Designing a minibinder against an MmcQ/YjbR family DNA-binding protein

The target is an MmcQ/YjbR family DNA-binding protein from a Chloroflexota bacterium, and its binding site poses a mixed chemical problem. One target helix offers greasy surface at Phe55 and Leu62, but sets it among acids: Asp56, Glu58 and Glu63. A second target helix adds Asp94 and Glu97, followed by a positive residue, Arg101. Loops contribute Asp53, Asn114 and Phe115. A binder therefore has to cover hydrophobic patches while answering a good deal of negative charge.

Target sequence: MSRPVITLGEARDIALALASTQEADHWGNPSFRVGGRIFATVPDSEHMNVMIDPFDVESAVLEEPDACSELRWGKKVSGVQVDLRRASPELLGDLLEAAWRRRAPRRVLAAYQNFPPPRST

The binder is a 77-residue helical minibinder. Its helices 1 and 2 supply most of the interface, and helix 4 adds one contact.

Starting sequence: EIRELRRLIRRYERSPEYDPPLNDALKEAVLAALVGPGEGEAALRALEPLERQARDNPALQPVIRRAERFVERRARQ

Predicted structure:
């Protein structure tokens, strides 16, 4: 059974729902940033590049091999490219949150509604 | 399956007990089994010390158990 295609607008909405996320230009492509740091980019209307660690890349490729592929910078795996026509919204949302969490400043993470308040020392 | 393991890792990552070096070590061990099926024995050996450290960390224990089951299944294939 085919799933609904994720539109670029829906993908943007998922990314922008993450706390303190801003959309900005990156070398002619849309990018999503937290604390000034890029966690995702849009290379074209059908794909989103998500900057996650190698475990999360390989887990995504294993789960949805038709929708996810490795991104590399040189020999290093730098993230996953997600085909919006084939990916589940649930996986895209999980990957975007993981990417955002890797980049988010500690104060942003502490204010996020899914965390207990930080303990001050 | 890998999706359930990832869900448990996310729960751990969101918990107040989250320890980034332990999580990195866990991810590294499971990643070896993902990219090389012949690496299952090494992945299980890498998980053993993490299991001992998880004795006092209830958020990590279910993650380690699921990771071990996942790696064991891949080692048989």
């Amino acid at each position: 059974m085919s799933r609904p295609v994720i539109t670029l607008g829906e993908a943007r909405d998922i990314a922008l729902a993450l706390a303190s996320t801003q959309e900005a230009d990156h070398w002619g492509n849309p990018s999503f940033r937290v604390g000034g740091r890029i966690f995702a980019t849009v290379p074209d209307s059908e794909h989103m590049n998500v900057m996650i660690d190698p475990f999360d890349v390989e887990s995504a490729v294993l789960e949805e091999p038709d929708a996810c592929s490795e991104l590399r910078w040189g020999k290093k795996v730098s993230g996953v490219q997600v085909d919006l026509r084939r990916a589940s919204p649930e996986l895209l949302g999980d990957l975007l949150e993981a990417a955002w969490r890797r980049r988010a400043p500690r104060r942003v993470l502490a204010a996020y509604q899914n965390f207990p308040p930080p303990r001050s020392t | 399956e890998i999706r359930e393991l990832r869900r448990l890792i996310r729960r751990y990552e969101r918990s107040p007990e989250y320890d980034p070096p332990l999580n990195d070590a866990l991810k590294e061990a499971v990643l070896a089994a993902l990219v090389g099926p012949g690496e299952g024995e090494a992945a299980l050996r890498a998980l053993e010390p993490l299991e001992r450290q998880a004795r006092d960390n209830p958020a990590l224990q279910p993650v380690i158990r699921r990771a071990e089951r996942f790696v064991e299944r891949r080692a048989r294939q």

All structures here, and all gains, losses and neutral results, are computed estimates, not laboratory measurements. In each problem below, a mutant is compared with the parent, meaning the best design so far. Try to guess the answer before reading the solution.

1. Problem: The mutant carries three substitutions in the binder: Ile2 to Met on helix 1, Pro16 to Asn in the loop that follows, and Val35 to Ala on helix 2. How does it compare with the parent?
Solution: Its predicted affinity is lower, so the parent stays. Ile2 packs against target Phe55, Ser59, Leu62 and Glu63, whereas Met2 keeps only Phe55 and Ser59. Val35 rests on target Glu58, and Ala35 no longer reaches it. Residue 16 has no steady contact either way. Lost packing probably contributes, although Arg6 and Leu31 each pick up a contact and the three substitutions cannot be separated.

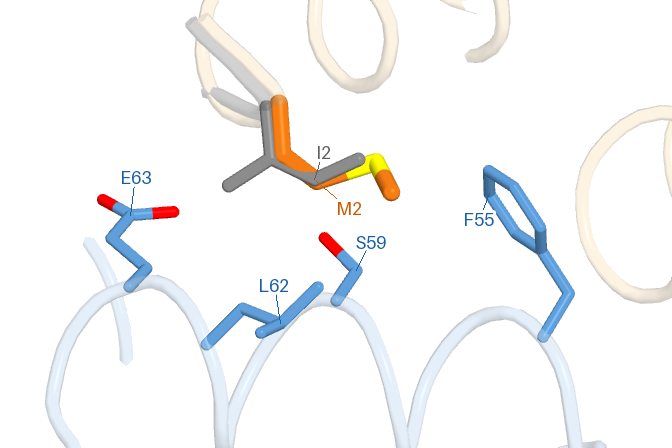
Close-up of Ile2 to Met, with the old side chain in gray, the new one in orange and target residues Phe55, Ser59, Leu62 and Glu63 in blue. Only one of the repeated predictions is pictured each time, with dashes for its possible hydrogen bonds; some don't hold up in repeat predictions, and the text doesn't count them.

2. Problem: On helix 1, the mutant combines Leu5 to Ala, Arg6 to Ser and Arg14 to Lys. What happens to binding?
Solution: The combination is predicted to weaken binding severely, and the parent is kept. In the parent, Arg6 hydrogen-bonds to target Ser59 and forms salt bridges with Glu63 and Asp94; Arg14 pairs with Glu97, though it also sits near the like-charged Arg101. Leu5 has no steady target contact. The mutant's placement is too uncertain for its new contacts to be read. Serine carries no charge to answer the two acids, which may be part of the problem, but the blame cannot be divided.

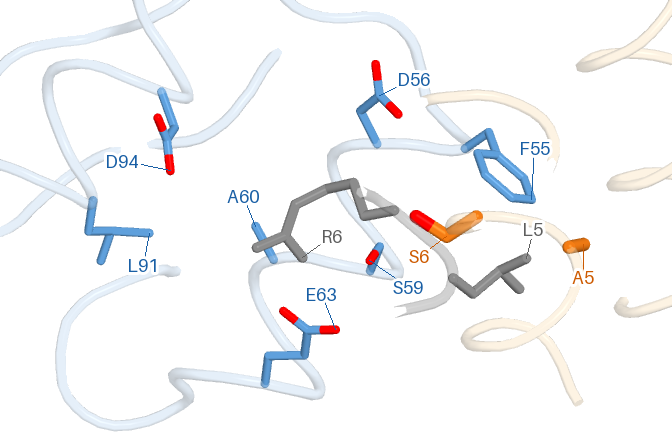
Close-up of Leu5 to Ala and Arg6 to Ser, with target residues Phe55, Asp56, Ser59, Ala60, Glu63, Leu91 and Asp94.

3. Problem: Here the substitutions are Ile2 to Met on helix 1, with Leu31 to Phe and Val35 to Trp on helix 2. Do these different hydrophobic shapes suit the site?
Solution: This mutant is computed to be strongly unfavorable, so nothing carries forward. The parent's Ile2 covers Phe55, Ser59, Leu62 and Glu63 on the target, Leu31 packs on Pro54 and Glu58, and Val35 also touches Glu58. No reliable arrangement emerges for the replacements. Two larger aromatic side chains may be hard to fit into helix 2's existing packing, but that is an inference about a group, not a verdict on any one substitution.

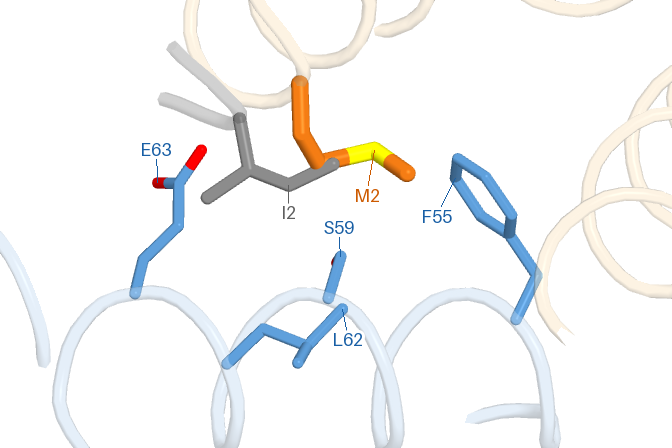
Close-up of Ile2 to Met, with target residues Phe55, Ser59, Leu62 and Glu63.

4. Problem: The mutant has Leu5 to Phe and Arg14 to Lys on helix 1, and Pro16 to Ala in the loop. Is it an improvement on the parent?
Solution: No; it is predicted to bind worse, and the parent remains in place. Yet the listed contacts look healthy. Phe5 gains packing on target Phe55, where Leu5 has no steady contact, and Lys14 preserves the salt bridge with Glu97. Residue 16 makes no steady contact before or after. The contacts do not explain the loss, a useful reminder that an added aromatic contact does not guarantee a predicted gain.

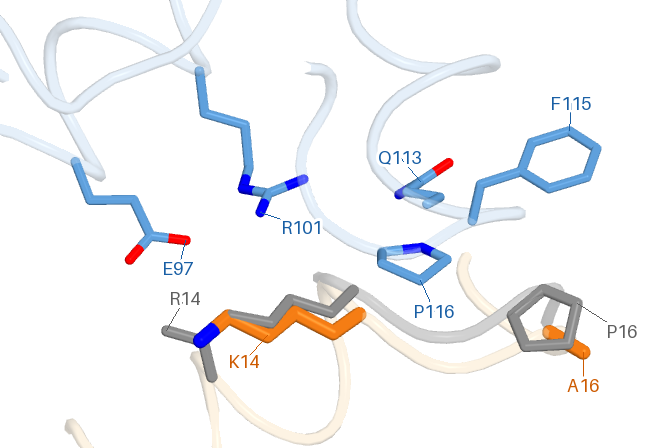
Close-up of Arg14 to Lys and Pro16 to Ala, with target residues Glu97, Arg101, Gln113, Phe115 and Pro116.

5. Problem: A single substitution, Arg3 to Lys, exchanges one positive side chain for another on helix 1. Does the exchange matter?
Solution: Predicted affinity is essentially unchanged, and the parent stays. Arg3 and Lys3 both pack against target Glu63, while nearby Ile2 loses its own contact with that residue. Keeping a positive charge beside an acid is the likely reason that the swap is tolerated.

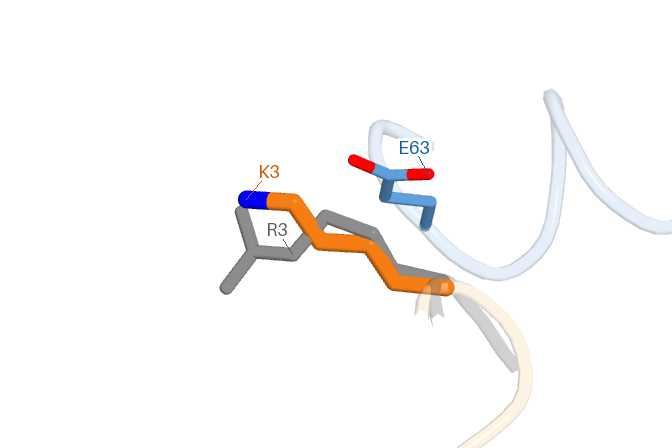
Close-up of Arg3 to Lys, with target residue Glu63.

6. Problem: The mutant brings together Arg6 to Lys and Arg10 to Tyr on helix 1, and Leu34 to Arg on helix 2. Can the interface absorb this redistribution of charge?
Solution: It is predicted to destabilize the complex by a large margin, so the parent is retained. Arg6 normally bonds to Ser59 and bridges Glu63 and Asp94. Arg10 forms salt bridges with target Asp56 and Asp94, and Leu34 packs on Phe55 and Glu58. The mutant has no dependable pose to compare. Tyrosine lacks the positive charge that Arg10 offers the acids, a plausible but unisolated contribution.

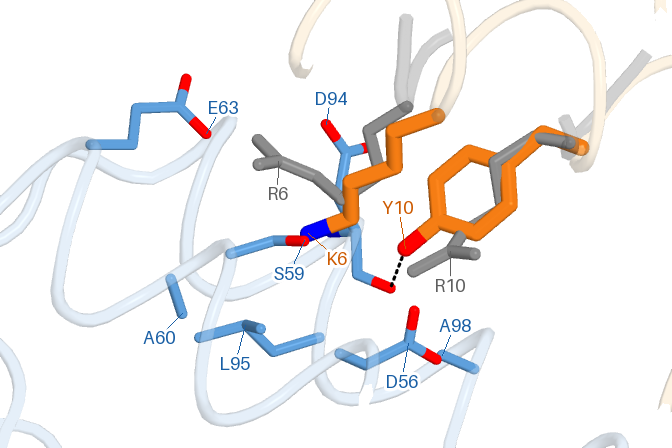
Close-up of Arg6 to Lys and Arg10 to Tyr, with target residues Asp56, Ser59, Ala60, Glu63, Asp94, Leu95 and Ala98.

7. Problem: Three helices change at once: Arg14 to Ala on helix 1, Leu34 to Met on helix 2 and Phe70 to Trp on helix 4. Where does the balance fall?
Solution: Predicted affinity is higher, and this mutant becomes the new parent with all three substitutions. Ala14 gives up the salt bridge with Glu97. Met34 keeps Leu34's contacts with Phe55 and Glu58 and adds Ser59 and Leu62. Trp70 packs on Leu62, as Phe70 does, while Ile2 loses Phe55. Methionine's broader packing may help, but this mutant alone cannot show which substitution deserves credit.

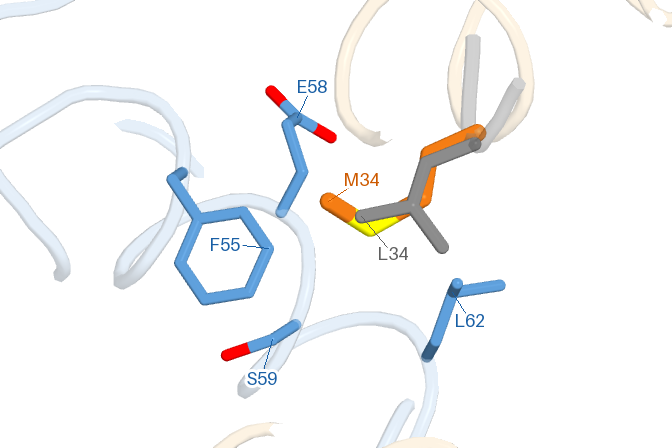
Close-up of Leu34 to Met, with target residues Phe55, Glu58, Ser59 and Leu62.

8. Problem: Starting from the new parent, one substitution, Ala14 to Arg, puts the original residue back on helix 1. What does it do in this setting?
Solution: It is predicted to strengthen binding, and the mutant becomes the parent. Ala14 has no steady target contact; Arg14 forms a salt bridge with Glu97, and its backbone hydrogen-bonds to target Asn114. The like charge of Arg101 is still close by. With only one residue changed, the predicted gain belongs to arginine here, and pairing with Glu97 is a likely reason. Met34 and Trp70 remain in place.

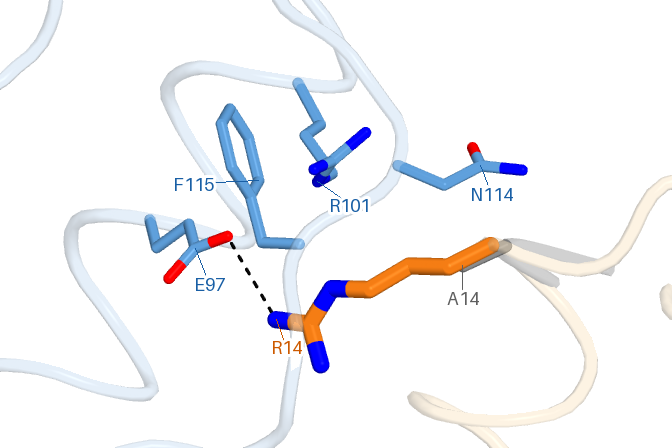
Close-up of Ala14 to Arg, with target residues Glu97, Arg101, Asn114 and Phe115.

9. Problem: Arg3 to Lys is tested again, now alone in the updated parent. Does the new background alter the answer?
Solution: The effect is again computed to be neutral, and Arg3 stays. In this parent, Arg3 both packs on target Glu63 and forms a salt bridge with it; Lys3 retains the packing, but no salt bridge is seen. The unchanged prediction suggests that this particular bridge adds little beyond having a positive side chain near Glu63.

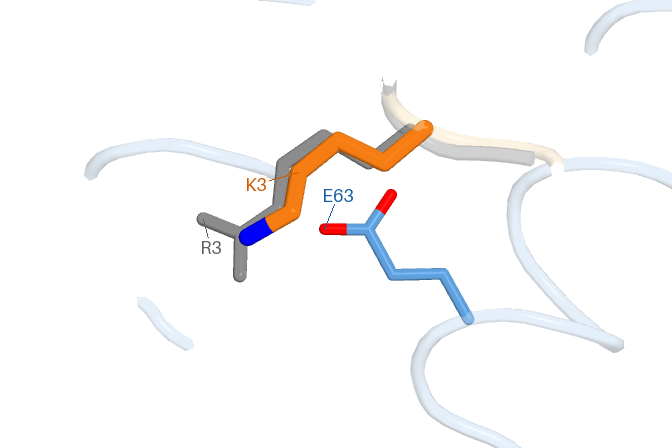
Close-up of Arg3 to Lys, with target residue Glu63.

10. Problem: The mutant combines Arg7 to His on helix 1, Glu17 to Ile in the loop and the binder's own Asp56 to Arg on helix 3. Can changes at these positions affect binding?
Solution: They are predicted to weaken it greatly, and the parent is unchanged. None of the three original residues has a steady target contact. His7 only grazes target Asp94, while Ile17 and Arg56 of the binder touch nothing steadily. The interface contacts leave this large loss unexplained.

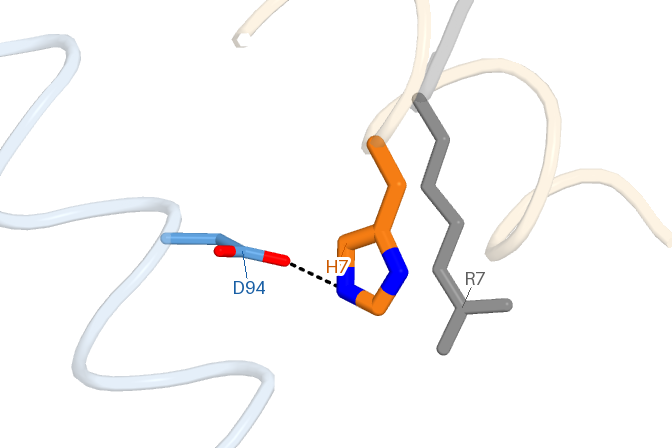
Close-up of Arg7 to His, with target residue Asp94.

11. Problem: On helix 4, Val71 to Ile adds a little hydrophobic bulk. Is there any benefit?
Solution: None is predicted: the mutant performs about as well as the parent, which stays. Neither Val71 nor Ile71 has a steady contact with the target. A modest change in size between similar hydrophobic residues, away from the interface, fits that result.

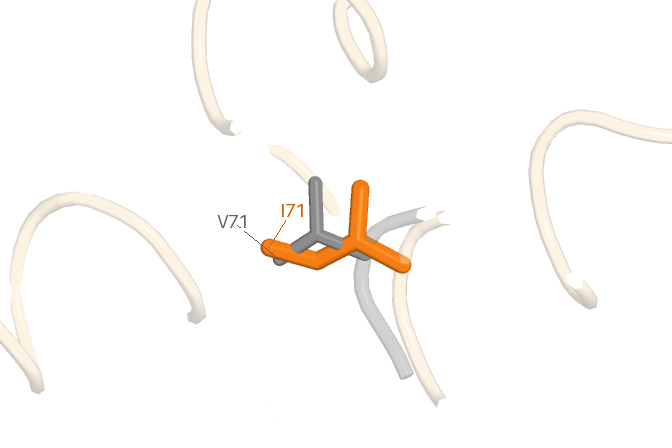
Close-up of Val71 to Ile, with no target residue close enough to be drawn.

12. Problem: Helix 1 receives Ile2 to Tyr, Arg11 to Ile and Arg14 to Met together. How does the complex respond?
Solution: The mutant is predicted to bind far worse, and the parent survives. Its Ile2 packs on target Ser59 and Glu63, and Arg14 bridges Glu97 while its backbone bonds to Asn114. Arg11 has no steady contact. Without a trustworthy pose, the replacements' contacts remain unknown. Met14 cannot supply Arg14's charge to Glu97, which may contribute, but three substitutions are entangled.

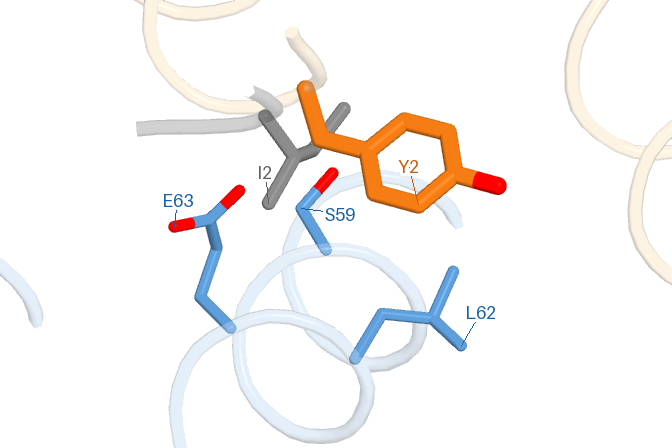
Close-up of Ile2 to Tyr, with target residues Ser59, Leu62 and Glu63.

13. Problem: Leu22 to Trp places a much larger aromatic side chain on helix 2. Does the extra size change predicted binding?
Solution: Hardly at all; the two designs are rated about equal, and the parent is kept. Residue 22 lacks a steady target contact in either form. Ile2 loses its packing on Glu63, without a noticeable predicted penalty. Being away from the target probably explains why the added aromatic surface brings no gain.

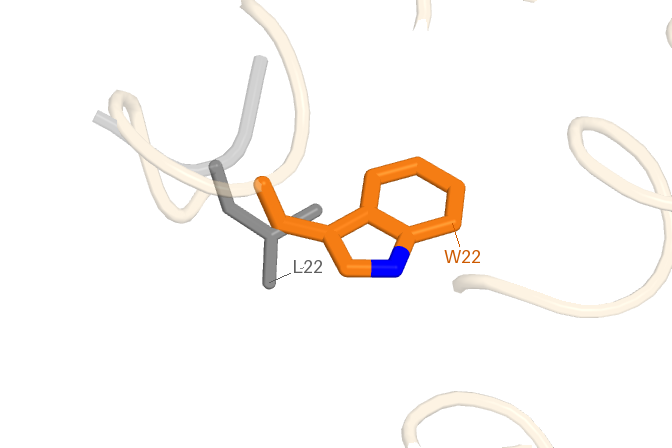
Close-up of Leu22 to Trp, with no target residue close enough to be drawn.

14. Problem: The mutant joins Pro20 to Gln on helix 2, Arg52 to Glu on helix 3 and Val71 to Ile on helix 4. What is their combined effect?
Solution: The set is computed to be neutral, so the parent stays. None of these positions steadily touches the target before or after substitution. Arg10 gains packing on target Asp94, but this brings no clear predicted advantage. Even the charge reversal at residue 52 is tolerated in this combination, perhaps because it lies outside the interface.

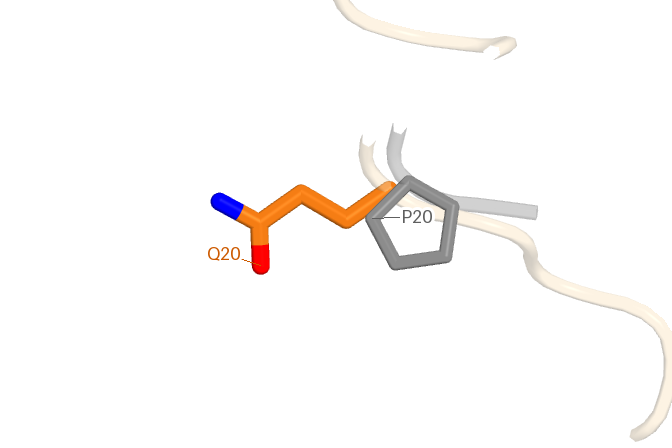
Close-up of Pro20 to Gln, with no target residue close enough to be drawn.

15. Problem: Arg11 to Trp on helix 1, Pro16 to His in the loop and Met34 to Thr on helix 2 form the next mutant. Does the interface gain or lose overall?
Solution: Predicted affinity is much lower, and the parent remains. Trp11 gains packing on target Phe115, Pro116, Pro117 and Pro118. Residue 16 makes only marginal loop contacts in both designs. Met34, however, covers Phe55, Glu58, Ser59 and Leu62, whereas Thr34 merely brushes Glu58; Arg6 also loses its hydrogen bond to Ser59. The smaller, more polar threonine may leave greasy surface poorly covered, a loss that the new aromatic contacts do not offset.

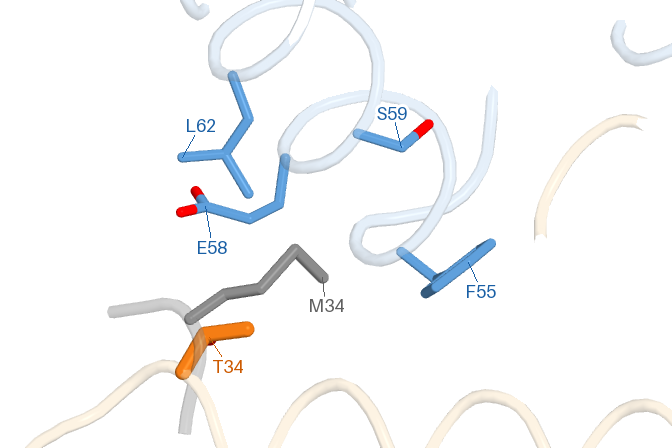
Close-up of Met34 to Thr, with target residues Phe55, Glu58, Ser59 and Leu62.

16. Problem: Three positive or potentially positive positions change together: Arg3 to His and Arg6 to Glu on helix 1, and Lys27 to Ile on helix 2. What follows?
Solution: The mutant is computed to be highly unfavorable, and the parent is retained. Arg3 and Arg6 both form salt bridges with target Glu63, and Arg6 also bridges Asp94 and bonds to Ser59. Lys27 pairs with Asp53 and packs on Phe55. No confident arrangement replaces these contacts. Glu6 would put negative charge near target acids, so repulsion is a reasonable suspicion, though not an isolated cause.

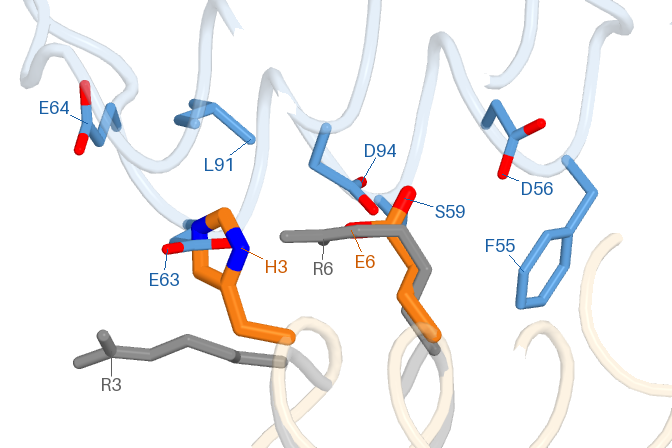
Close-up of Arg3 to His and Arg6 to Glu laid onto the parent's pose, with target residues Phe55, Asp56, Ser59, Glu63, Glu64, Leu91 and Asp94.

17. Problem: A lone substitution, Tyr18 to Asp, exchanges an aromatic loop residue for a small acidic one. Does this position matter?
Solution: Yes, according to the prediction: the complex is strongly destabilized, and the parent stays. Tyr18 has no steady contact with the target, and the mutant yields no pose worth interpreting. The contacts cannot explain the effect. It may act through the binder's own structure, but that remains untested.

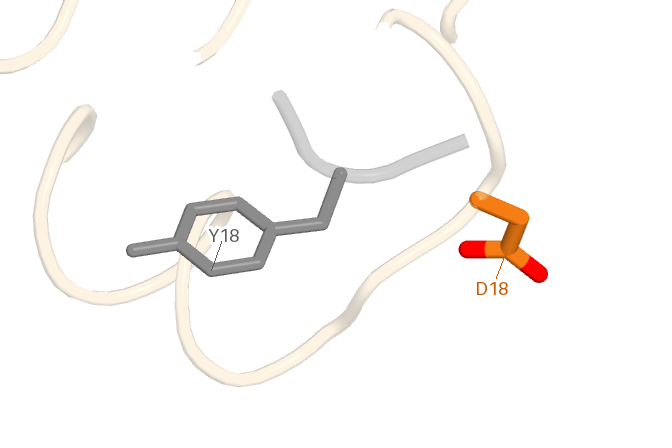
Close-up of Tyr18 to Asp laid onto the parent's pose, with no target residue close enough to be drawn.

The best design overall is mutant 8. It differs from the starting design by Leu34 to Met and Phe70 to Trp, with Arg14 restored, and its predicted affinity is higher than the start's.

Final sequence: EIRELRRLIRRYERSPEYDPPLNDALKEAVLAAMVGPGEGEAALRALEPLERQARDNPALQPVIRRAERWVERRARQ

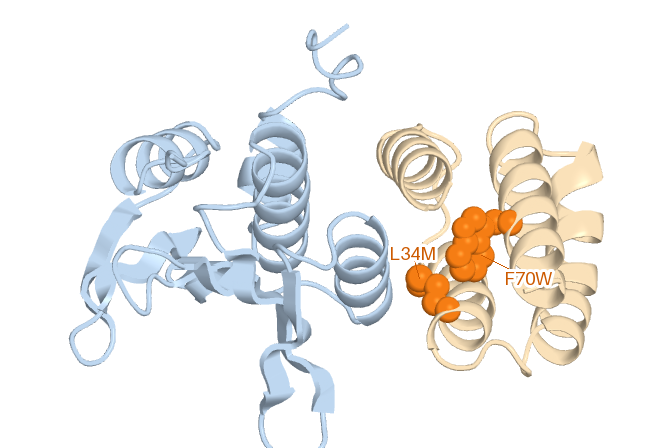
The whole final complex, with the target in pale blue, the binder in pale orange and the side chains that differ from the start as orange spheres.

What this target wants from a binder

The predictions favor a binder that matches the site's two characters. Against the target's acids, they favor positive side chains on the binder: Arg6 toward Glu63 and Asp94, Arg10 toward Asp56 and Asp94, Arg14 toward Glu97, and Lys27 toward Asp53. The evidence is clearest at position 14, where arginine alone is predicted to improve on alanine. Position 3 accepts arginine or lysine equally. Losing or reversing charge at 6, 10 or 27 appears only in poor combinations, so caution there is sensible but not proven.

Against target Phe55 and Leu62, the predictions favor hydrophobic coverage from binder helices 1, 2 and 4. Ile2, Ile9, Val30, Leu31 and Val35 fill this role around the site, with Met34 and Trp70 completing it. Met34 and Trp70 together are predicted to improve on Leu34 and Phe70, but their separate shares are unknown. Arginine and threonine at 34 occur only in much weaker combinations, as do the bulky aromatics at 31 and 35.

Finally, distance from the target does not make a position safe. Changes at 22 and 71 are predicted to be neutral, yet Asp18 is predicted to be very damaging. The predictions favor keeping Tyr18, preserving the charged and greasy contacts together, and not trading Met34's coverage for new aromatic contacts elsewhere.